# Antibody mutations at an interface with a bacterial protein

The target was a putative inosine-5'-monophosphate dehydrogenase related protein from Pseudomonadota.

Target sequence: MPQRTIRDVIRDQHILTTSEESTVRQAVRRMADTRVGAIMVIRGGLLVGIFTERDALNRVLAPGLDPDTTPITLVMTPEPRTVSPERPLGYALHLMHTGGFRHLPVVDNGRPVGMVSVRDALGSELSQFERELDDFEHIATSL

Starting antibody Fv, numbered sequentially along each chain: VH: QVQLVQSGAEVKKPGASVKVSCKAFGYTFTDISLHWVRQAPGQGLEWVGWIRPRDGNTNYAQKFQGRVTMTRDTSISTAYMELSRLRSDDTAVYYCARFYYTAEERAIWGQGTMVTVSS VL: DIQMTQSPSSVSASVGDRVTIACRASESVRYYLNWYQQRPGKAPQLLIYAIKYLQSGVPSRFSGSGSGTDFTLTINSLQPEDFATYYCQQDYSDPVTFGGGTKLEIK

The predicted pose of the binder on its target:
Amino acid sequence: MPQRTIRDVIRDQHILTTSEESTVRQAVRRMADTRVGAIMVIRGGLLVGIFTERDALNRVLAPGLDPDTTPITLVMTPEPRTVSPERPLGYALHLMHTGGFRHLPVVDNGRPVGMVSVRDALGSELSQFERELDDFEHIATSL
Amino acid sequence: QVQLVQSGAEVKKPGASVKVSCKAFGYTFTDISLHWVRQAPGQGLEWVGWIRPRDGNTNYAQKFQGRVTMTRDTSISTAYMELSRLRSDDTAVYYCARFYYTAEERAIWGQGTMVTVSS
Amino acid sequence: DIQMTQSPSSVSASVGDRVTIACRASESVRYYLNWYQQRPGKAPQLLIYAIKYLQSGVPSRFSGSGSGTDFTLTINSLQPEDFATYYCQQDYSDPVTFGGGTKLEIK
Repeated sequence: MPQRTIRDVIRDQHILTTSEESTVRQAVRRMADTRVGAIMVIRGGLLVGIFTERDALNRVLAPGLDPDTTPITLVMTPEPRTVSPERPLGYALHLMHTGGFRHLPVVDNGRPVGMVSVRDALGSELSQFERELDDFEHIATSL
Repeated sequence: QVQLVQSGAEVKKPGASVKVSCKAFGYTFTDISLHWVRQAPGQGLEWVGWIRPRDGNTNYAQKFQGRVTMTRDTSISTAYMELSRLRSDDTAVYYCARFYYTAEERAIWGQGTMVTVSS
Repeated sequence: DIQMTQSPSSVSASVGDRVTIACRASESVRYYLNWYQQRPGKAPQLLIYAIKYLQSGVPSRFSGSGSGTDFTLTINSLQPEDFATYYCQQDYSDPVTFGGGTKLEIK
């Protein structure tokens, strides 16, 4: 089977970003409203960090920081690992697996163009497999 | 057990070069930029620049442009700072530092490397 | 470049005293203002980040305040281990710059 590119997976995606000037409250509100587990942090249109639900738990709630006054840049992961949209999806899955993270920003010249999650990547692979099974069943029943 | 361990003290003559190493332990070396800061005897702290280990990108203070080169070897989690055309006012302790990583471990500094430039 | 001006350059004080140290930035550094403590012969250690947040393990007698360009480090009830040199640092923009330092000496 031809391997899908990251661009194929993210092409209809609405990118979730927040300014580096944002508070944790502002970021988590947007994550909750969109039901997305990670948000990209931006300075001047460029990716500078990523903030996840895991970060909200471990770096904000557990230490007792106030989300209304804590700047996102104090608790985000700066300089996150990224990937180009031209890479195969399998490459993104490999990076997330070996790096132990569930979200991978997709950038073009430092600018965010998408994000791959393990859940989204696996869902895409399952949908492709389901279509292939339907094709096989159609062929078998036509005989 | 996050730490940065630097190479030993060096004595150099004016006009020579020095290369200081900084080995990272206890975190993923390629995750974050590493900074170099120096301190002349009895003086304050002076930023030299940073290197991003993932891609080798650098940014140097203007004062050091053309004399400093920062490199790294990701296979041994080690960063290097080389300063050329040394003069007596380059005598200082040179520190490597990770300023930011997580809320729990924001700044970690190496022990420092004394570089003495004397005739 | 953002210049950091620290005052006073030295302070002589006794155990139990309250000391304040001022730091002024030549332009706004927003909340990107940190304080370091340096003991003789040792590397600097982070004390306070983002104006007012104490680094893990730092005693509550240390506090930071200020905004924009004017910042203060306060040490309440000095202890013998607090006699050191203190630096403010901005990391809002490159080049990263430090204040000139304040040496806190025992009277």

All structures and binding changes described here were predicted by computation, not observed in experiments.

## Round 1: heavy Arg106 to Phe

The heavy Arg106 to Phe variant showed far poorer predicted binding than the starting design, the initial reference. This CDR-H3 arginine had rested against target Leu74 and hydrogen-bonded to its backbone. A phenylalanine side chain cannot donate that bond, which may explain why the variant could not be placed reliably on the target. Arginine was kept.

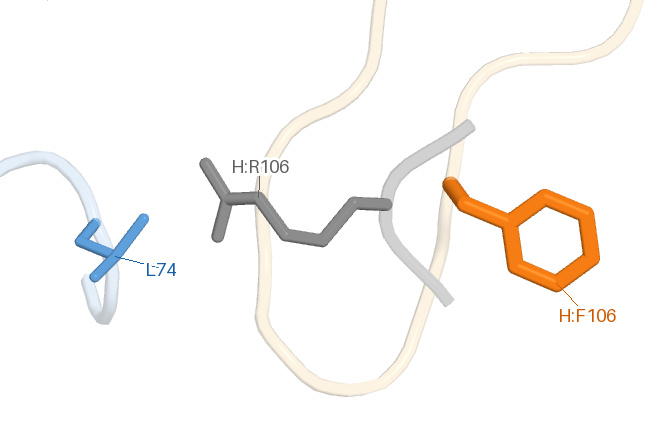
Heavy Arg106 to Phe beside target Leu74, with the old side chain gray, the new one orange and the target blue. The close-ups each come from a single predicted structure, whose polar contacts are dashed; the discussion ignores those that don't recur across predictions.

## Round 2: heavy Asp31 to Asn and Tyr100 to Pro

Combining heavy Asp31 to Asn with heavy Tyr100 to Pro greatly reduced modelled binding, and neither was retained. Asp31 had only grazed target Pro78 and Glu79, whereas Tyr100, in CDR-H3, had hydrogen-bonded to the target backbone at Thr73 and Met76 and leaned on Pro78. Losing its ring and hydroxyl seemed the likelier cause, although the mutations were not separated.

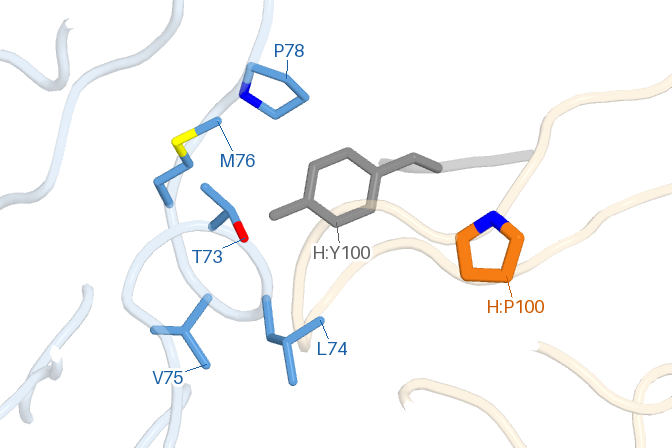
Heavy Tyr100 to Pro, overlaid on the earlier pose, near target Thr73, Met76 and Pro78.

## Round 3: light Tyr31 to His and Tyr32 to Asp

After light Tyr31 to His and Tyr32 to Asp, the antibody was expected to bind much more loosely. Both CDR-L1 tyrosines had hydrogen-bonded to target Glu20, with Tyr31 reaching its backbone and also contacting target Pro71 and Thr73. Aspartate may have put a repelling charge near Glu20, but no dependable complex emerged to check this. The reference stood.

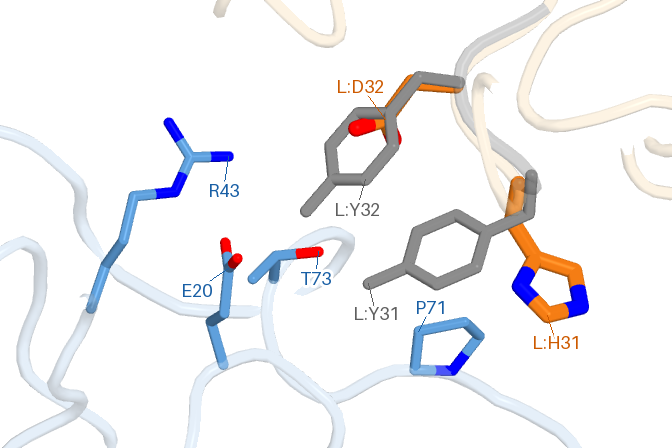
Light Tyr31 to His and Tyr32 to Asp, overlaid on the earlier pose, near target Glu20, Pro71 and Thr73.

## Round 4: heavy Ser33 to Arg and Thr102 to Pro

The variant with heavy Ser33 to Arg and Thr102 to Pro showed better predicted binding and became the reference. In CDR-H1, Arg33 replaced serine's hydrogen bonds to target Glu79 with a salt bridge, and heavy Arg52 gained one to the same glutamate. In CDR-H3, Pro102 kept threonine's contact with target Arg59 and added Val75, Met76 and Pro78.

Charge pairing and broader nonpolar contact plausibly outweighed the packing lost between heavy Ile32 and target Glu79, and between heavy Arg106 and target Leu74. Neither mutation could be credited alone.

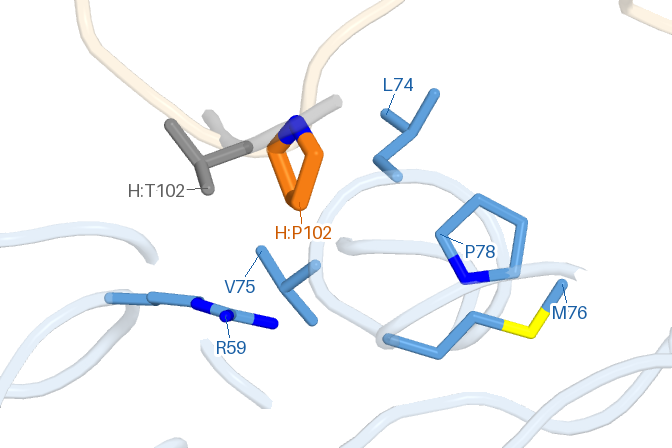
Heavy Thr102 to Pro among target Arg59, Val75, Met76 and Pro78.

## Round 5: heavy Pro102 to Gly and Arg106 to Val

The variant carrying heavy Pro102 to Gly and Arg106 to Val showed sharply reduced computed binding and was dropped. Glycine removed the ring that had covered the target patch around Val75, and valine's side chain could not hydrogen-bond to the backbone of target Leu74. Either loss could have contributed.

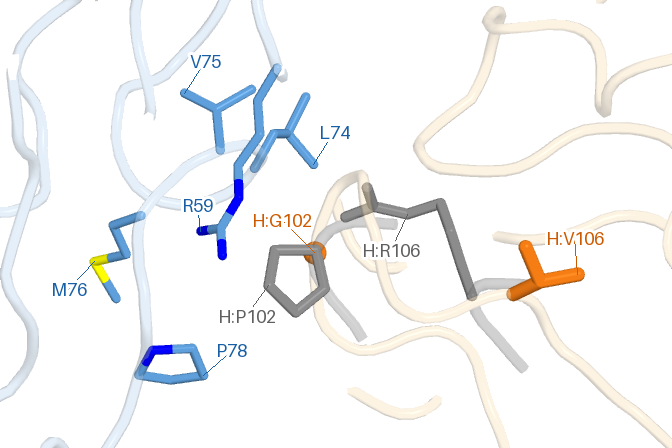
Heavy Pro102 to Gly and Arg106 to Val near target Arg59, Leu74, Val75 and Pro78.

## Round 6: heavy Arg33 to Gly and Arg54 to Gln

After heavy Arg33 to Gly and Arg54 to Gln, binding was predicted to be far looser, so both arginines stayed. Arg33 had paired with target Glu79, while Arg54, in CDR-H2, had hydrogen-bonded to that residue's backbone and lain against target Arg81. Replacing both probably weakened the hold on this target loop.

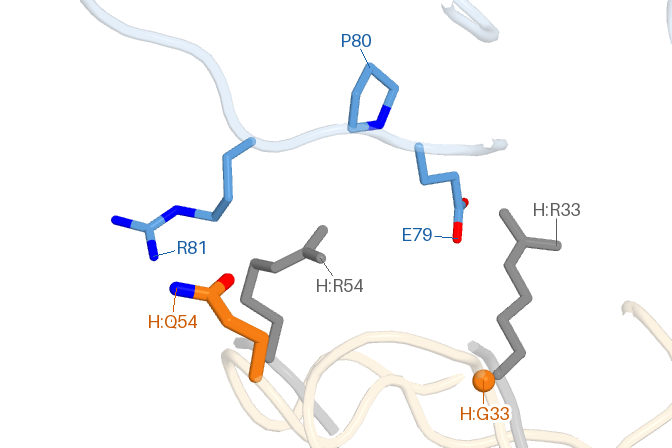
Heavy Arg33 to Gly and Arg54 to Gln, overlaid on the earlier pose, near target Glu79, Pro80 and Arg81.

## Round 7: heavy Arg33 to Asn

The heavy Arg33 to Asn variant showed much poorer modelled binding and was set aside. Shorter and neutral, asparagine could not preserve the salt bridge to target Glu79. This single mutation suggested that, in this reference, polarity alone could not replace arginine's reach and charge.

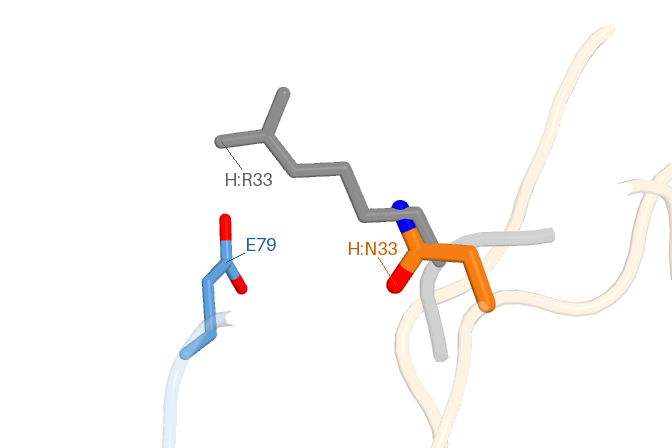
Heavy Arg33 to Asn beside target Glu79.

## Round 8: heavy Pro102 to Thr and light Ile51 to Val

Heavy Pro102 to Thr with light Ile51 to Val strongly reduced predicted binding, leaving the reference unchanged. Light Ile51, in CDR-L2, had made no consistent target contact, so suspicion fell on losing proline's broad packing. Yet threonine had been compatible with the starting complex, and an indirect effect of valine could not be excluded.

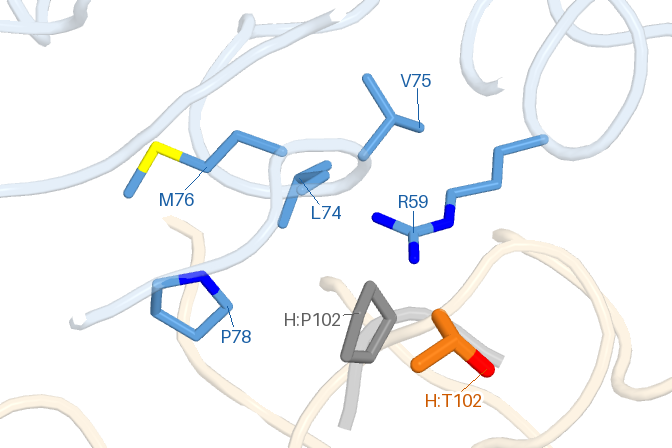
Heavy Pro102 to Thr near target Arg59, Val75, Met76 and Pro78.

## Round 9: light Tyr53 to Ser

After light Tyr53 to Ser, the antibody was expected to bind far more weakly. In the reference, this CDR-L2 tyrosine lay against target Leu74 and hydrogen-bonded to the backbone of target Thr69. Serine retained a hydroxyl but presumably lacked both the reach for that bond and the surface to cover leucine. Tyrosine remained.

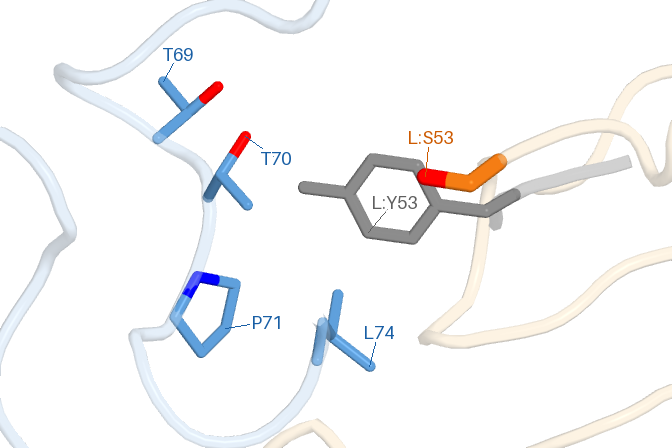
Light Tyr53 to Ser near target Thr69, Pro71 and Leu74.

## Round 10: heavy Pro102 to Gly

The heavy Pro102 to Gly variant showed far poorer computed binding and was discarded. This half of the round 5 pair was therefore damaging by itself. Glycine offered no side chain to target Arg59, Val75, Met76 or Pro78, and may also have made CDR-H3 more flexible.

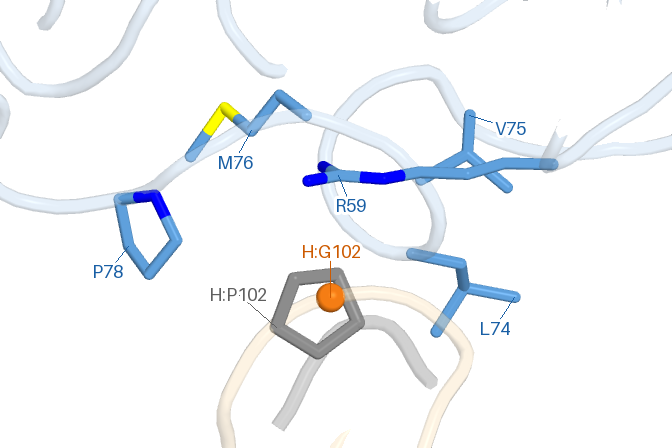
Heavy Pro102 to Gly near target Arg59, Val75, Met76 and Pro78.

## Round 11: heavy Ile32 to Phe and Pro102 to Leu

The variant with heavy Ile32 to Phe and Pro102 to Leu showed greatly reduced predicted binding and was not kept. Both original residues had touched target Pro78. The replacements were nonpolar but larger, so crowding or a changed loop shape was plausible, though the modelled complex was too uncertain to tell.

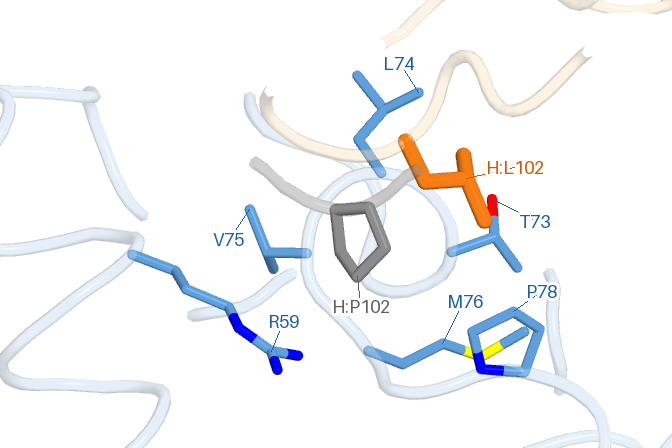
Heavy Pro102 to Leu, overlaid on the earlier pose, near target Arg59, Val75, Met76 and Pro78.

## Round 12: heavy Arg54 to Tyr and Pro102 to Glu

After heavy Arg54 to Tyr and Pro102 to Glu, modelled binding was much looser, and the reference held. Glutamate might have paired with target Arg59, but it also brought charge to a largely nonpolar patch. Tyrosine meanwhile replaced the arginine contacting target Glu79 and Arg81, so the cause remained ambiguous.

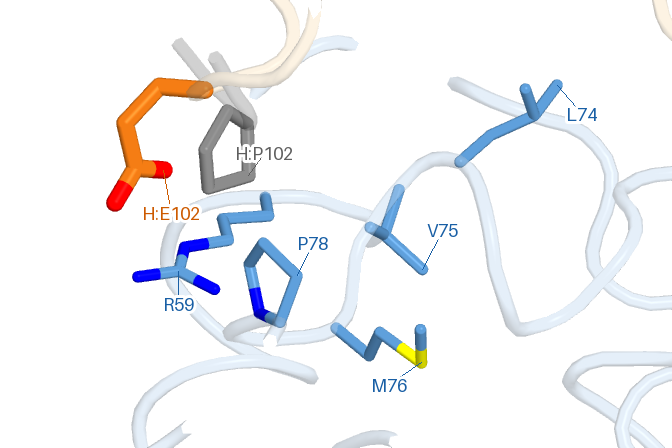
Heavy Pro102 to Glu, overlaid on the earlier pose, near target Arg59, Val75, Met76 and Pro78.

## Round 13: heavy Arg54 to Tyr

The heavy Arg54 to Tyr variant showed much poorer predicted binding. Arg54 had sat close to the like charge of target Arg81, yet removing that apparent repulsion did not pay off. Its packing against Arg81 and its hydrogen bond to the target backbone at Glu79 apparently mattered more, and it was retained.

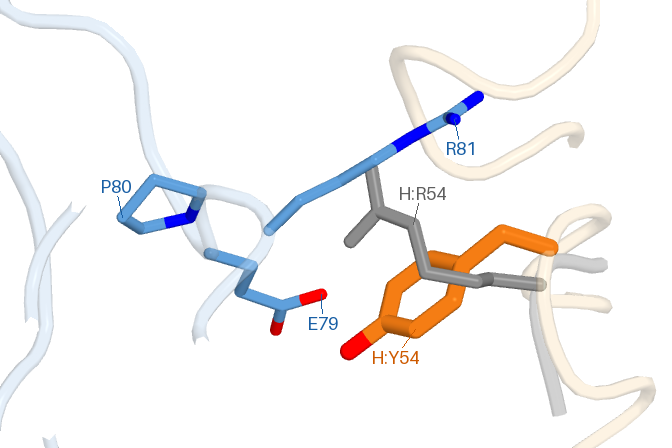
Heavy Arg54 to Tyr beside target Glu79, Pro80 and Arg81.

## Round 14: heavy Glu104 to Pro and light Tyr31 to His

The variant with heavy Glu104 to Pro and light Tyr31 to His showed improved computed binding and became the reference. His31 preserved the packing against target Pro71 and the hydrogen bond to Thr73, but gave up the bond to the Glu20 backbone. Light Tyr92, in CDR-L3, gained packing and a backbone hydrogen bond with target Arg43, while heavy Pro102 lost its packing against target Val75 and Met76.

Neither residue at heavy position 104 engaged the target consistently, so any benefit there was presumably indirect, perhaps through loop stiffening. Credit could not be divided, but tolerance of histidine here pointed toward light Asp32 as the problem in round 3.

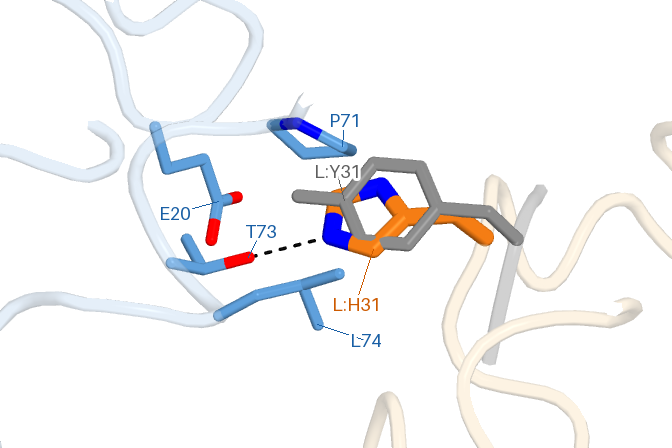
Light Tyr31 to His near target Glu20, Pro71 and Thr73.

## Round 15: heavy Arg52 to Lys

After heavy Arg52 to Lys, the antibody was predicted to bind more tightly, and lysine was carried forward. By this stage the CDR-H2 arginine only brushed target Glu79, as did its replacement. Nearby, heavy Ile32 regained packing against Glu79, heavy Arg33 added a backbone hydrogen bond to it, and heavy Pro102 again met target Val75. The slimmer cation may have let its neighbors settle, since its own contacts did not explain the gain.

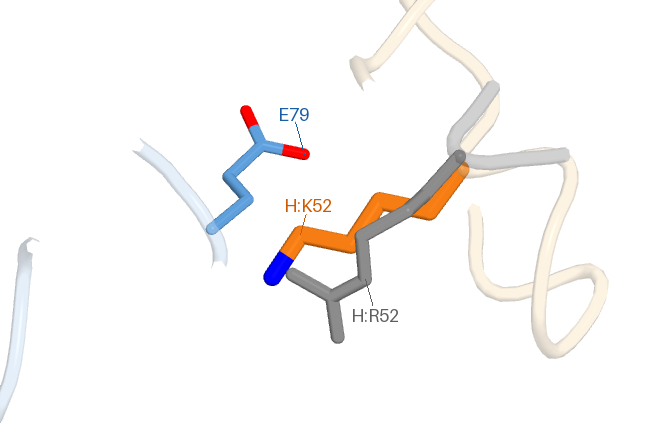
Heavy Arg52 to Lys near target Glu79.

## The final design

The round 15 variant was the best overall, carrying heavy Ser33 to Arg, Arg52 to Lys, Thr102 to Pro and Glu104 to Pro, plus light Tyr31 to His. Its predicted binding was far better than the starting design's, and its interface was modelled with moderate confidence.

Final sequence: VH: QVQLVQSGAEVKKPGASVKVSCKAFGYTFTDIRLHWVRQAPGQGLEWVGWIKPRDGNTNYAQKFQGRVTMTRDTSISTAYMELSRLRSDDTAVYYCARFYYPAPERAIWGQGTMVTVSS VL: DIQMTQSPSSVSASVGDRVTIACRASESVRHYLNWYQQRPGKAPQLLIYAIKYLQSGVPSRFSGSGSGTDFTLTINSLQPEDFATYYCQQDYSDPVTFGGGTKLEIK

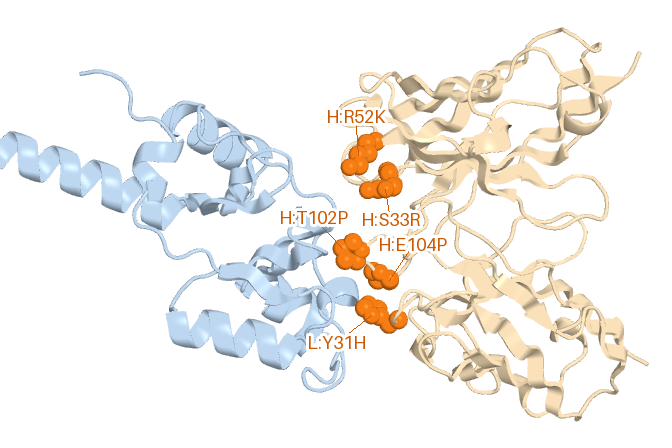
The final complex, with the target pale blue, the antibody pale orange and side chains differing from the start as orange spheres.

## What the predictions favored

Around target Glu79, the predictions favored long, positive side chains: heavy Arg33 for a salt bridge and heavy Arg54 for a hydrogen bond to the target backbone, with lysine preferred at peripheral heavy position 52. The target patch of Arg59, Val75, Met76 and Pro78 suited a compact, rigid proline at heavy position 102.

Around target Leu74, they favored residues that combined packing with hydrogen bonds to the target backbone: heavy Tyr100, heavy Arg106 and light Tyr53. Acidic target Glu20 and Glu21 were met by salt bridges from light Arg30, with light Tyr32 also bonding to Glu20. Light position 31 accommodated a polar ring, and light Tyr92 engaged target Arg43.

The clearest changes to avoid, each tested alone, were heavy Arg33 to Asn, Arg54 to Tyr, Pro102 to Gly and Arg106 to Phe, and light Tyr53 to Ser. Paired mutations argued less firmly against proline at heavy position 100, leucine or glutamate at heavy position 102, and aspartate at light position 32.